Designing a nanobody against lamprey VLRA

Target, VLRA from Petromyzon marinus: TALLGNDNVYELNLDYNQLQTLSAGVFDDLTELGTLYLNINQLKSLPSGVFDSLTKLTILQLDYNQLQSVPNGAFNALTKLETITLNVNVWDSVPHGAFDSLGKLETITLNTNNWDCSSCHILYPSDY

Starting nanobody: QVQLVESGGGSVQAGGSLRLSCAASGTTFDDYLVGWFRQAPGKEREGVAALLARVGSTYYADSVKGRFTVSLDNAKNTVYLQMNSLKPEDTALYYCAALDPRKSYGMGPSDFDYWGQGTQVTVSA

Backbone model:
């Protein structure tokens, strides 16, 4: 039911919600969304295509979860994305090529060892 | 002002168990990641275990995985570290620490804003 008579949700904050999974398609109607906070949850995986409708998204936070990997092409539709946070997860390896399609990306926060301050952040500088 | 007080340290023979406690005052743990660190003489401080208190996610160093368990008692505003199958290599000063995960990028020592004074754990052969 559309309480406001439109789909003008521009920011969705789902942090601190103990989410363990996301339903495929859960965000499909939020085509105007600019900011999505999914940080500080228990997500272990992401459904294939779950972000594909979020073509206006500029900020995505997935930090402090339990993600080991992301689906192939998980972020490819997010062509306006400027910031993604992936720090403090359980990554098997740094996501290779996951950001190659994202020409507006300015900031990536990702660490390979959660316990080591020297690897507390990895910026995705223009020199990647 | 946030204060963290550890307790439960002591001496135990290899194979034994101890439970450390970290009690907080001045705040609740609800919105914090609580970490346990340890430092043996001549070594750098290393992370052992962590708990996102309200969310429930846990993180463990490989060296303690399967032997140590971190948990929260909300009613007492206390985080516990249950240490089983202790080895002499676990001998160290153990610290409790807390960080705000919305303001931090990791779980290294420099990411934590609040630290306890430490409690000694000694494991004899």
């Amino acid at each position: 039911t559309a309480l406001l008579g439109n789909d003008n949700v521009y920011e969705l904050n789902l942090d601190y919600n103990q989410l363990q999974t996301l339903s495929a398609g859960v965000f499909d109607d939020l085509t105007e969304l600019g900011t999505l906070y999914l940080n500080i949850n228990q997500l272990k995986s992401l459904p294939s295509g779950v972000f594909d409708s979020l073509t206006k998204l500029t900020i995505l936070q997935l930090d402090y979860n339990q993600l080991q990997s992301v689906p192939n092409g998980a972020f490819n539709a997010l062509t306006k994305l400027e910031t993604i946070t992936l720090n403090v997860n359980v990554w098997d390896s740094v996501p290779h090529g996951a950001f190659d399609s994202l020409g507006k990306l300015e900031t990536i926060t990702l660490n390979t060892n959660n316990w080591d301050c020297s690897s507390c952040h990895i910026l995705y500088p223009s020199d990647y | 002002q946030v204060q963290l007080v550890e307790s439960g340290g002591g001496s135990v023979q290899a194979g034994g168990s101890l439970r450390l406690s970290c009690a907080a005052s001045g705040t609740t743990f609800d919105d914090y990641l609580v970490g346990w660190f340890r430092q043996a003489p001549g070594k750098e401080r290393e992370g052992v275990a962590a708990l996102l208190a309200r969310v429930g996610s846990t993180y463990y160093a490989d060296s303690v995985k399967g032997r140590f368990t971190v948990s929260l008692d909300n009613a007492k505003n206390t985080v516990y570290l249950q240490m089983n199958s202790l080895k002499p290599e676990d001998t160290a000063l153990y610290y409790c620490a807390a960080l705000d995960p919305r303001k931090s990028y990791g779980m290294g020592p420099s990411d934590f804003d609040y630290w306890g004074q430490g409690t000694q754990v000694t494991v004899s052969a």

The site spans target loops around Y16, I40, Y64, V88 and W115, along with neighboring strand residues. Numbering is sequential along each chain. All structures and binding outcomes here are computed, not measured. Each round makes substitutions in the working design, the best so far, and is compared with it.

Problem: What does Y32W/M107S/S110R, in CDR1 and CDR3, do to the starting nanobody?

Solution: It scores far below the start, with no reliable pose. Binder M107 lay against target V88, N114 and W115, while binder Y32 and S110 only grazed the target. Losing methionine's nonpolar bulk is a plausible cause, though untested alone.

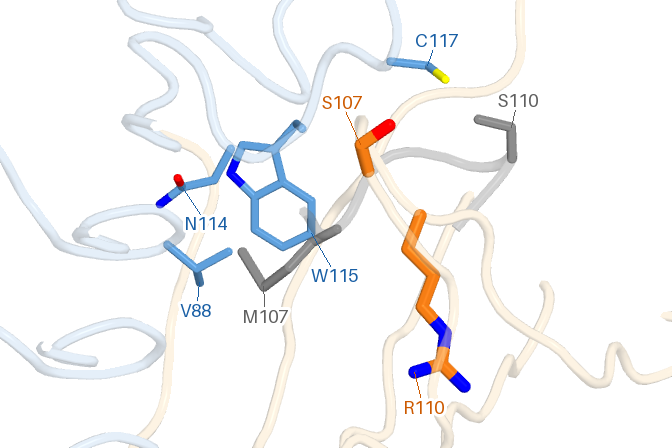
M107S/S110R overlaid on the earlier pose near target V88, N114, W115 and C117, with old side chains gray, new ones orange and target residues blue. The close-ups each come from a single predicted structure, whose polar contacts are dashed; some don't hold up in repeat predictions, and the text doesn't count them.

Problem: How does D31N/S57N, in CDR1 and CDR2, fare?

Solution: It is predicted to stabilize the complex and becomes the working design. Binder N31 keeps the backbone hydrogen bond to target Y16. Binder N57, like serine, bonds to the target's N41 backbone, but also reaches target Q42 and Q66. That reach may outweigh a lost bond from binder Y105 to target N111, though neither substitution is isolated.

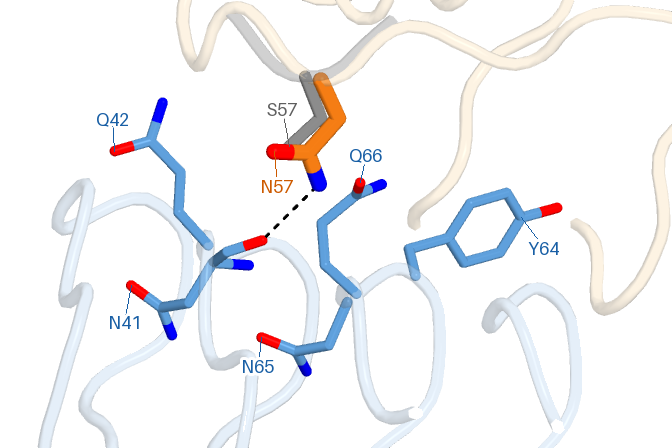
S57N beside target N41, Q42 and Q66.

Problem: What follows from V55S in CDR2?

Solution: It is expected to hurt. Valine nestled among target Y16, I40, N41 and Q42. Serine retains the backbone hydrogen bond and packing only with Q42, suggesting that this niche needs nonpolar bulk.

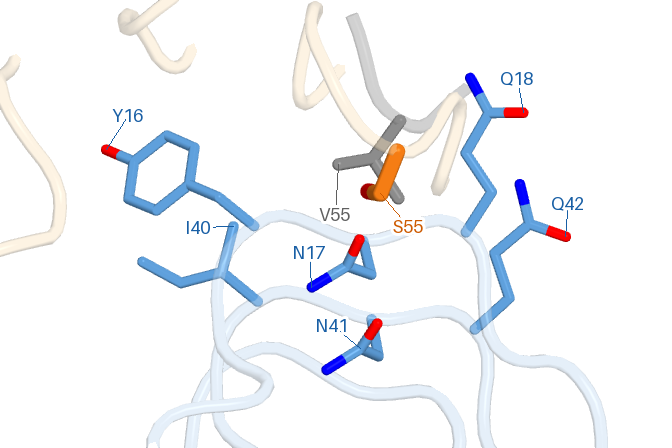
V55S among target Y16, I40, N41 and Q42.

Problem: And Y59R, also in CDR2?

Solution: It scores far below the working design. Tyrosine bonded to the target's N65 backbone and covered target V88 and V90. Arginine bonds to the backbones of target N65, V88 and N89 but leaves V90, and binder M107 stops packing against target N114. Extra hydrogen bonds apparently cannot replace the ring's fit.

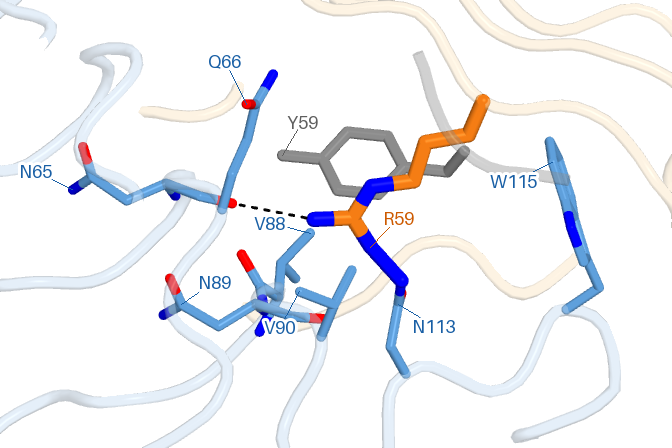
Y59R near target N65, V88, N89 and V90.

Problem: How does the CDR2 pair L52F/R54Q compare?

Solution: It is predicted to destabilize the complex greatly, and no dependable pose emerges. Binder L52 rested on target I40, and binder R54 on target Y16. Phenylalanine might crowd the former contact or glutamine weaken the latter.

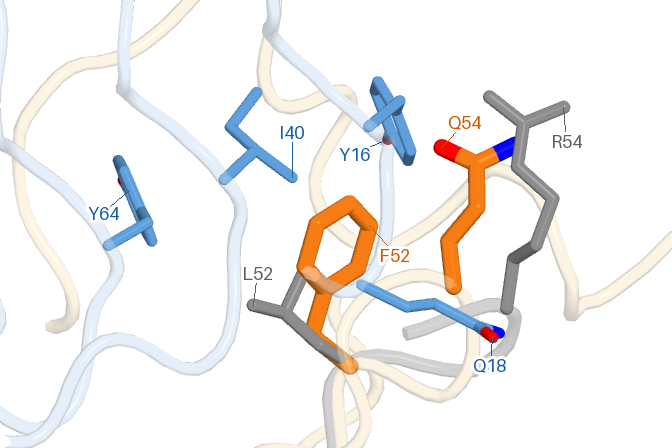
L52F/R54Q overlaid on the earlier pose near target Y16, Q18 and I40.

Problem: What happens with G106V in CDR3?

Solution: A large loss in binding is predicted. Glycine's backbone bonded to target Y64, whereas valine loses that bond and merely brushes target N87 and T109. A side chain here probably displaces the loop.

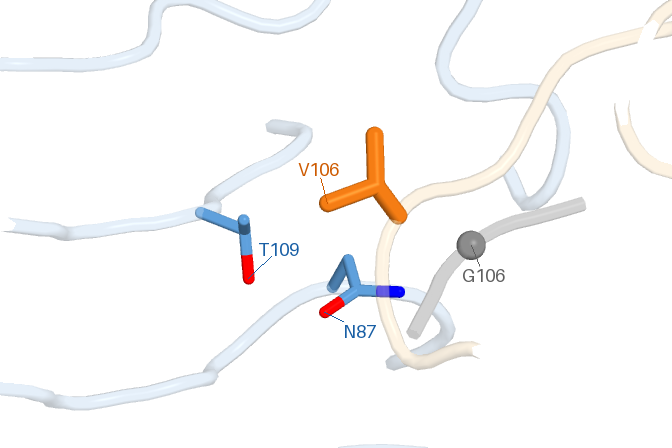
G106V near target N87 and T109, with the old binder overlaid on the new pose.

Problem: Where does G56D/Y59W, in CDR2, rank?

Solution: It scores below the working design. Binder position 56 skims target Q42 either way. Tryptophan contacts target Y64 and V88 but gives up the N65 bond and V90, while binder V55 slips off target N41 and Q42. Tyrosine's hydroxyl may be missed, though the aspartate could contribute.

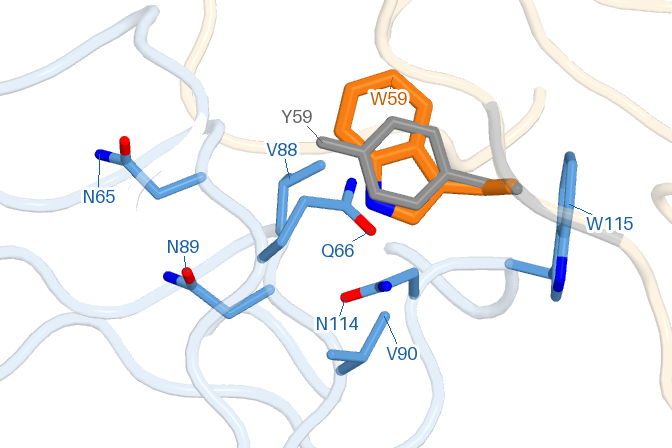
Y59W near target N65, V88 and V90.

Problem: What of Y59R/P109G, spanning CDR2 and CDR3?

Solution: The pair is expected to hurt badly and yields no trustworthy pose. Y59R was already costly alone. Binder P109 only grazed target W115, and glycine may additionally loosen the loop.

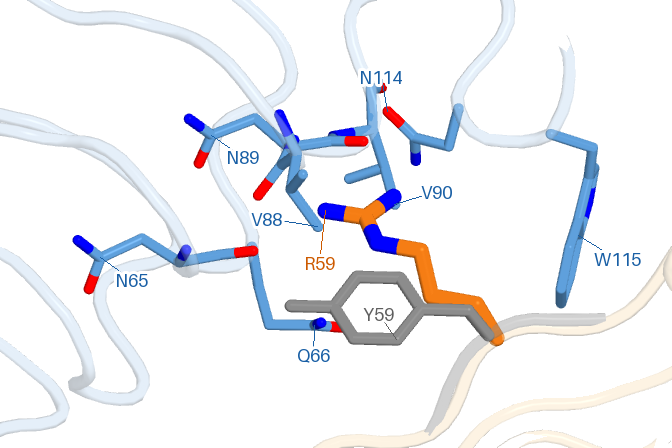
Y59R overlaid on the earlier pose near target N65, V88 and V90.

Problem: What does G108A do in CDR3?

Solution: It is expected to help and is carried forward. Glycine hardly met the target, while alanine's methyl group settles against target D116 and C117. Binder framework residue F37 also gains contact with target W115. Filling a small gap or steadying the loop could explain the gain.

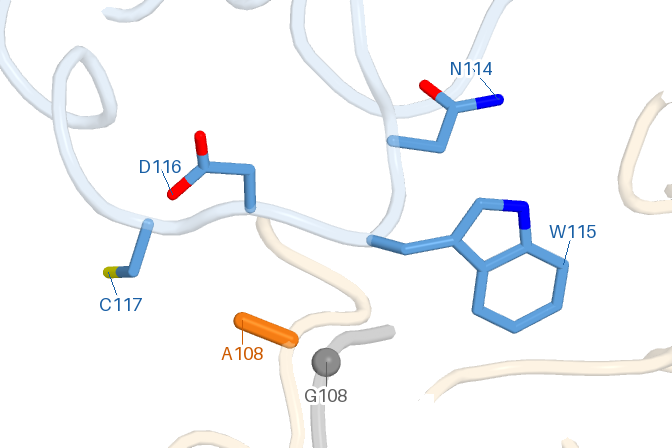
G108A beside target W115, D116 and C117.

Problem: How does P101E/S104R/G106I, all in CDR3, fare?

Solution: It scores far below the working design, without a reliable pose. Binder P101 lay against target I40 and Y64, and the backbones of binder S104 and G106 bonded to that tyrosine. Charge and bulk probably disrupt this close fit, consistent with G106V.

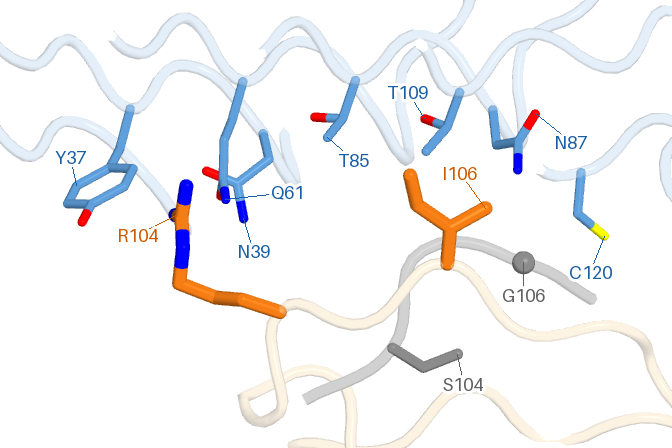
S104R/G106I overlaid on the earlier pose near target Q61, T85, N87 and T109.

Problem: What is the effect of R102H in CDR3?

Solution: It is predicted to destabilize the complex. In the working design, arginine forms a salt bridge with target D15 and leans on target Y16. Histidine keeps Y16 and adds target I40, but offers D15 only a hydrogen bond. Being mostly neutral, it likely forfeits useful charge attraction.

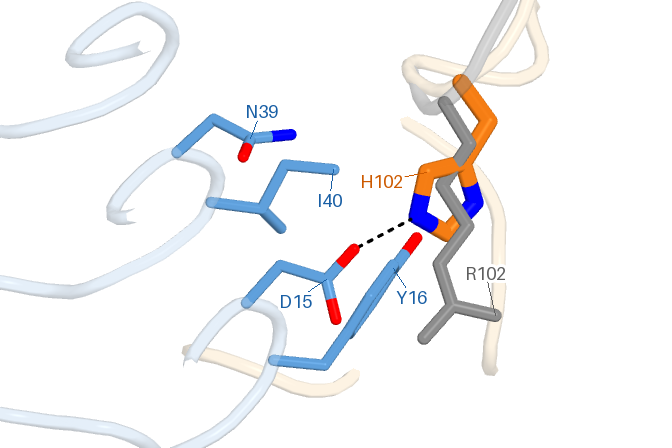
R102H beside target D15, Y16 and I40.

Problem: How does V34I/A53I/V55I, in CDR1 and CDR2, compare?

Solution: It scores above the working design and replaces it. Binder I55 keeps valine's contacts and extends to target Q18. Binder I53 just brushes target Y16, and position 34 makes no lasting target contact. Fuller packing at 55 would agree with the V55S result, but the credit belongs to the trio.

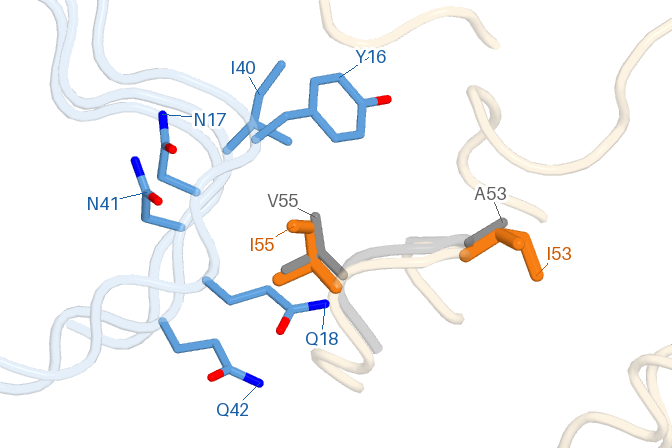
A53I/V55I near target Y16, Q18, I40, N41 and Q42.

Problem: What does Y59I do in CDR2?

Solution: It is expected to hurt severely. Isoleucine contacts target W115 but abandons tyrosine's bond to target N65 and its packing on target V88, N89 and V90. Binder N57 and L99 also lose target Q66 and Y64, respectively. Nonpolar character alone seems insufficient here.

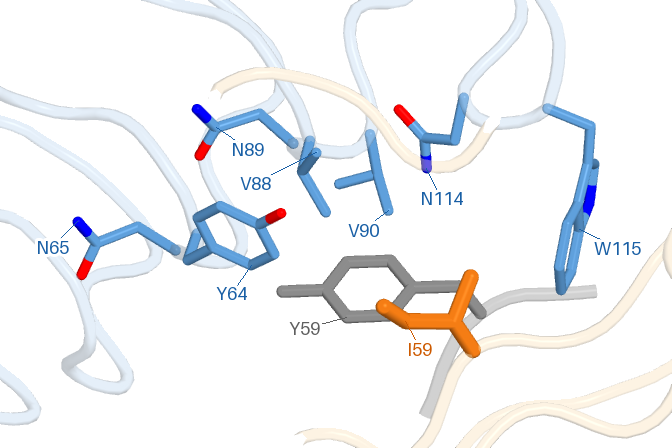
Y59I near target N65, V88, V90 and W115.

Problem: And T58Y/Y59V/R102N, across CDR2 and CDR3?

Solution: This variant scores far lower and has no dependable pose. Binder T58 scarcely reached target Q66. The other substitutions remove the tyrosine ring and the charge facing target D15, both likely losses given earlier rounds.

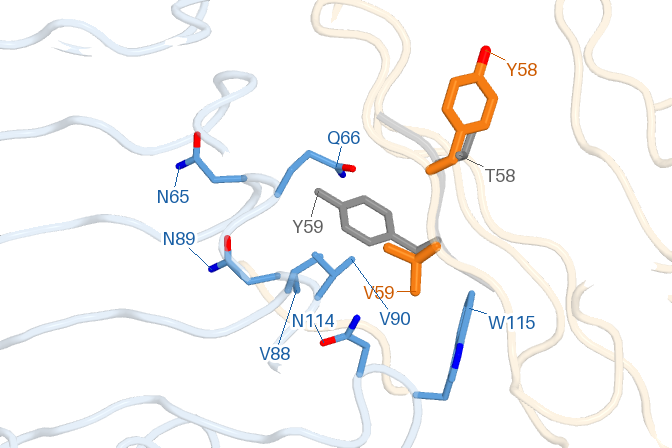
T58Y/Y59V overlaid on the earlier pose near target N65, Q66, V88 and V90.

Problem: What follows from R54K in CDR2?

Solution: Predicted binding is about unchanged, and arginine stays. Lysine likewise rests on target Y16 and bonds through its backbone to target Q18, so either long, basic side chain appears adequate.

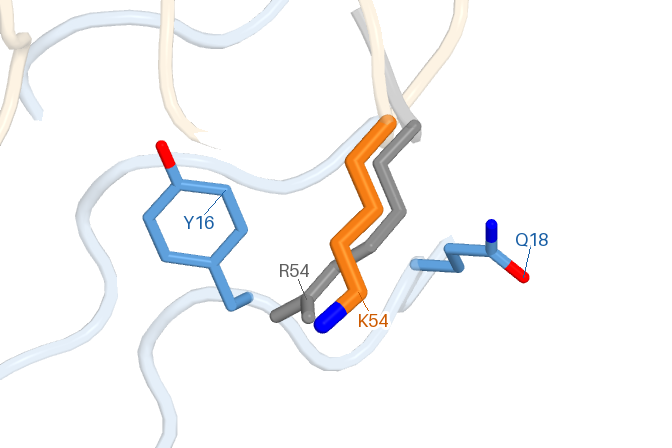
R54K beside target Y16 and Q18.

Problem: Where does Y59K/L99M, in CDR2 and CDR3, rank?

Solution: It scores far below the working design, and its pose is uncertain. Lysine lacks the ring that covered target V88 and V90, echoing Y59R. Binder L99 rested on target Y64, and methionine's separate effect is unknown.

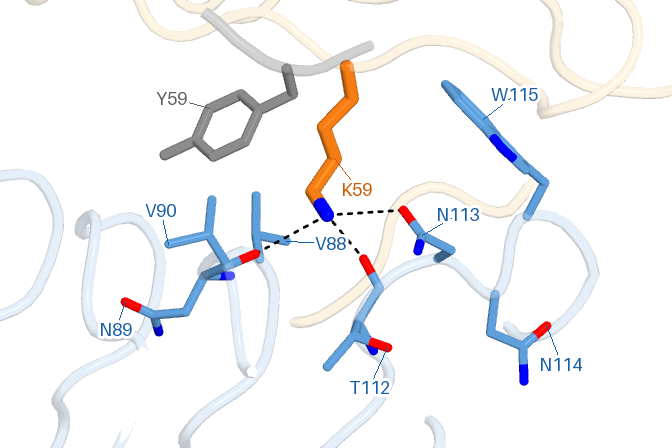
Y59K near target V88, N89 and V90.

Problem: What happens with P101F/G106M/A108I in CDR3?

Solution: Strong destabilization of the complex is predicted. Binder F101 adds target Y16 to proline's contacts, but binder M106 trades the backbone bond to target Y64 for contact with target C120. Binder I108 only skims target C117, and the salt bridge to target D15 disappears. The added bulk probably shifts the loop.

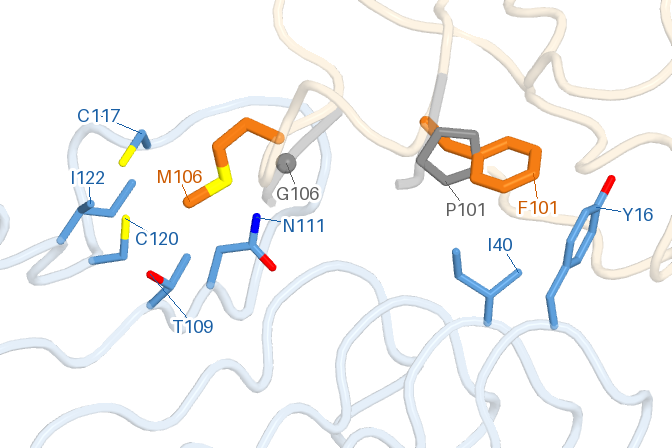
P101F/G106M near target Y16, I40 and C120.

Problem: How does Y59V/R102Y/M107Y, in CDR2 and CDR3, fare?

Solution: It is expected to hurt greatly, with no credible pose. It removes the binder's ring beside target V88, its charge facing target D15 and its flexible methionine against target W115. Any of these could contribute.

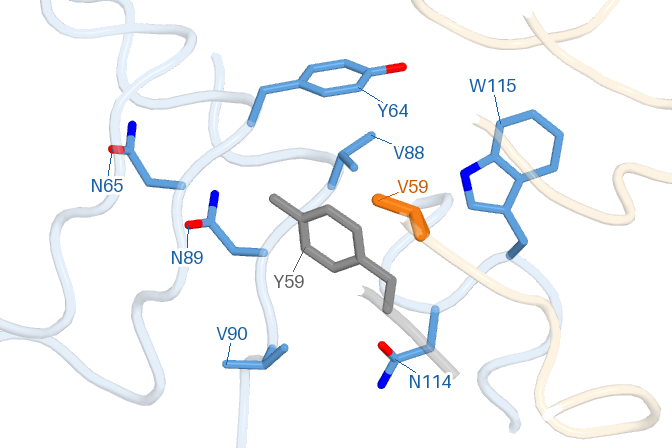
Y59V near target N65, V88 and V90.

The best design overall comes from round 12 and carries D31N/V34I/A53I/V55I/S57N/G108A. It scores far above the start, and its interface is modelled with confidence.

Final nanobody: QVQLVESGGGSVQAGGSLRLSCAASGTTFDNYLIGWFRQAPGKEREGVAALLIRIGNTYYADSVKGRFTVSLDNAKNTVYLQMNSLKPEDTALYYCAALDPRKSYGMAPSDFDYWGQGTQVTVSA

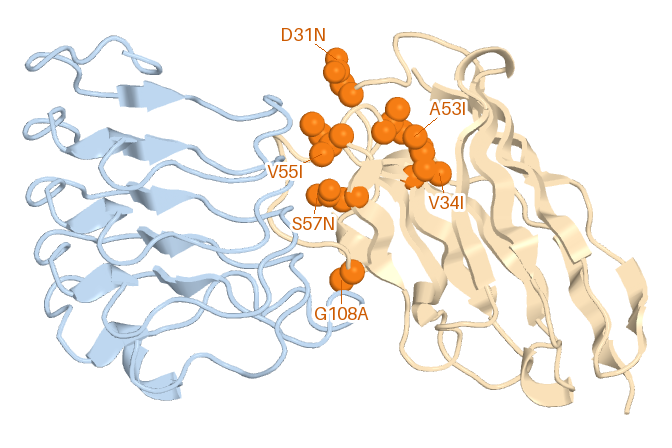
The final complex, with target pale blue, binder pale orange and side chains that differ from the start as orange spheres.

Against VLRA, the predictions favor tyrosine at binder position 59, bonding to the target's N65 backbone while covering V88 to V90. They favor a branched nonpolar side chain at 55, among target Y16, I40 and Q42, and arginine at 102, opposite target D15. Glycine at binder 106 preserves the backbone bond to target Y64. Alanine suits binder 108, although its packing is faint in later models, and binder 54 accepts arginine or lysine.

Support is less direct for binder N57 beside target Q66, L52 and P101 against target I40, and M107 against target W115, since these were changed only in combinations. The predictions argue against replacing binder Y59, adding bulk at 106, making 55 small and polar, or removing the charge at 102.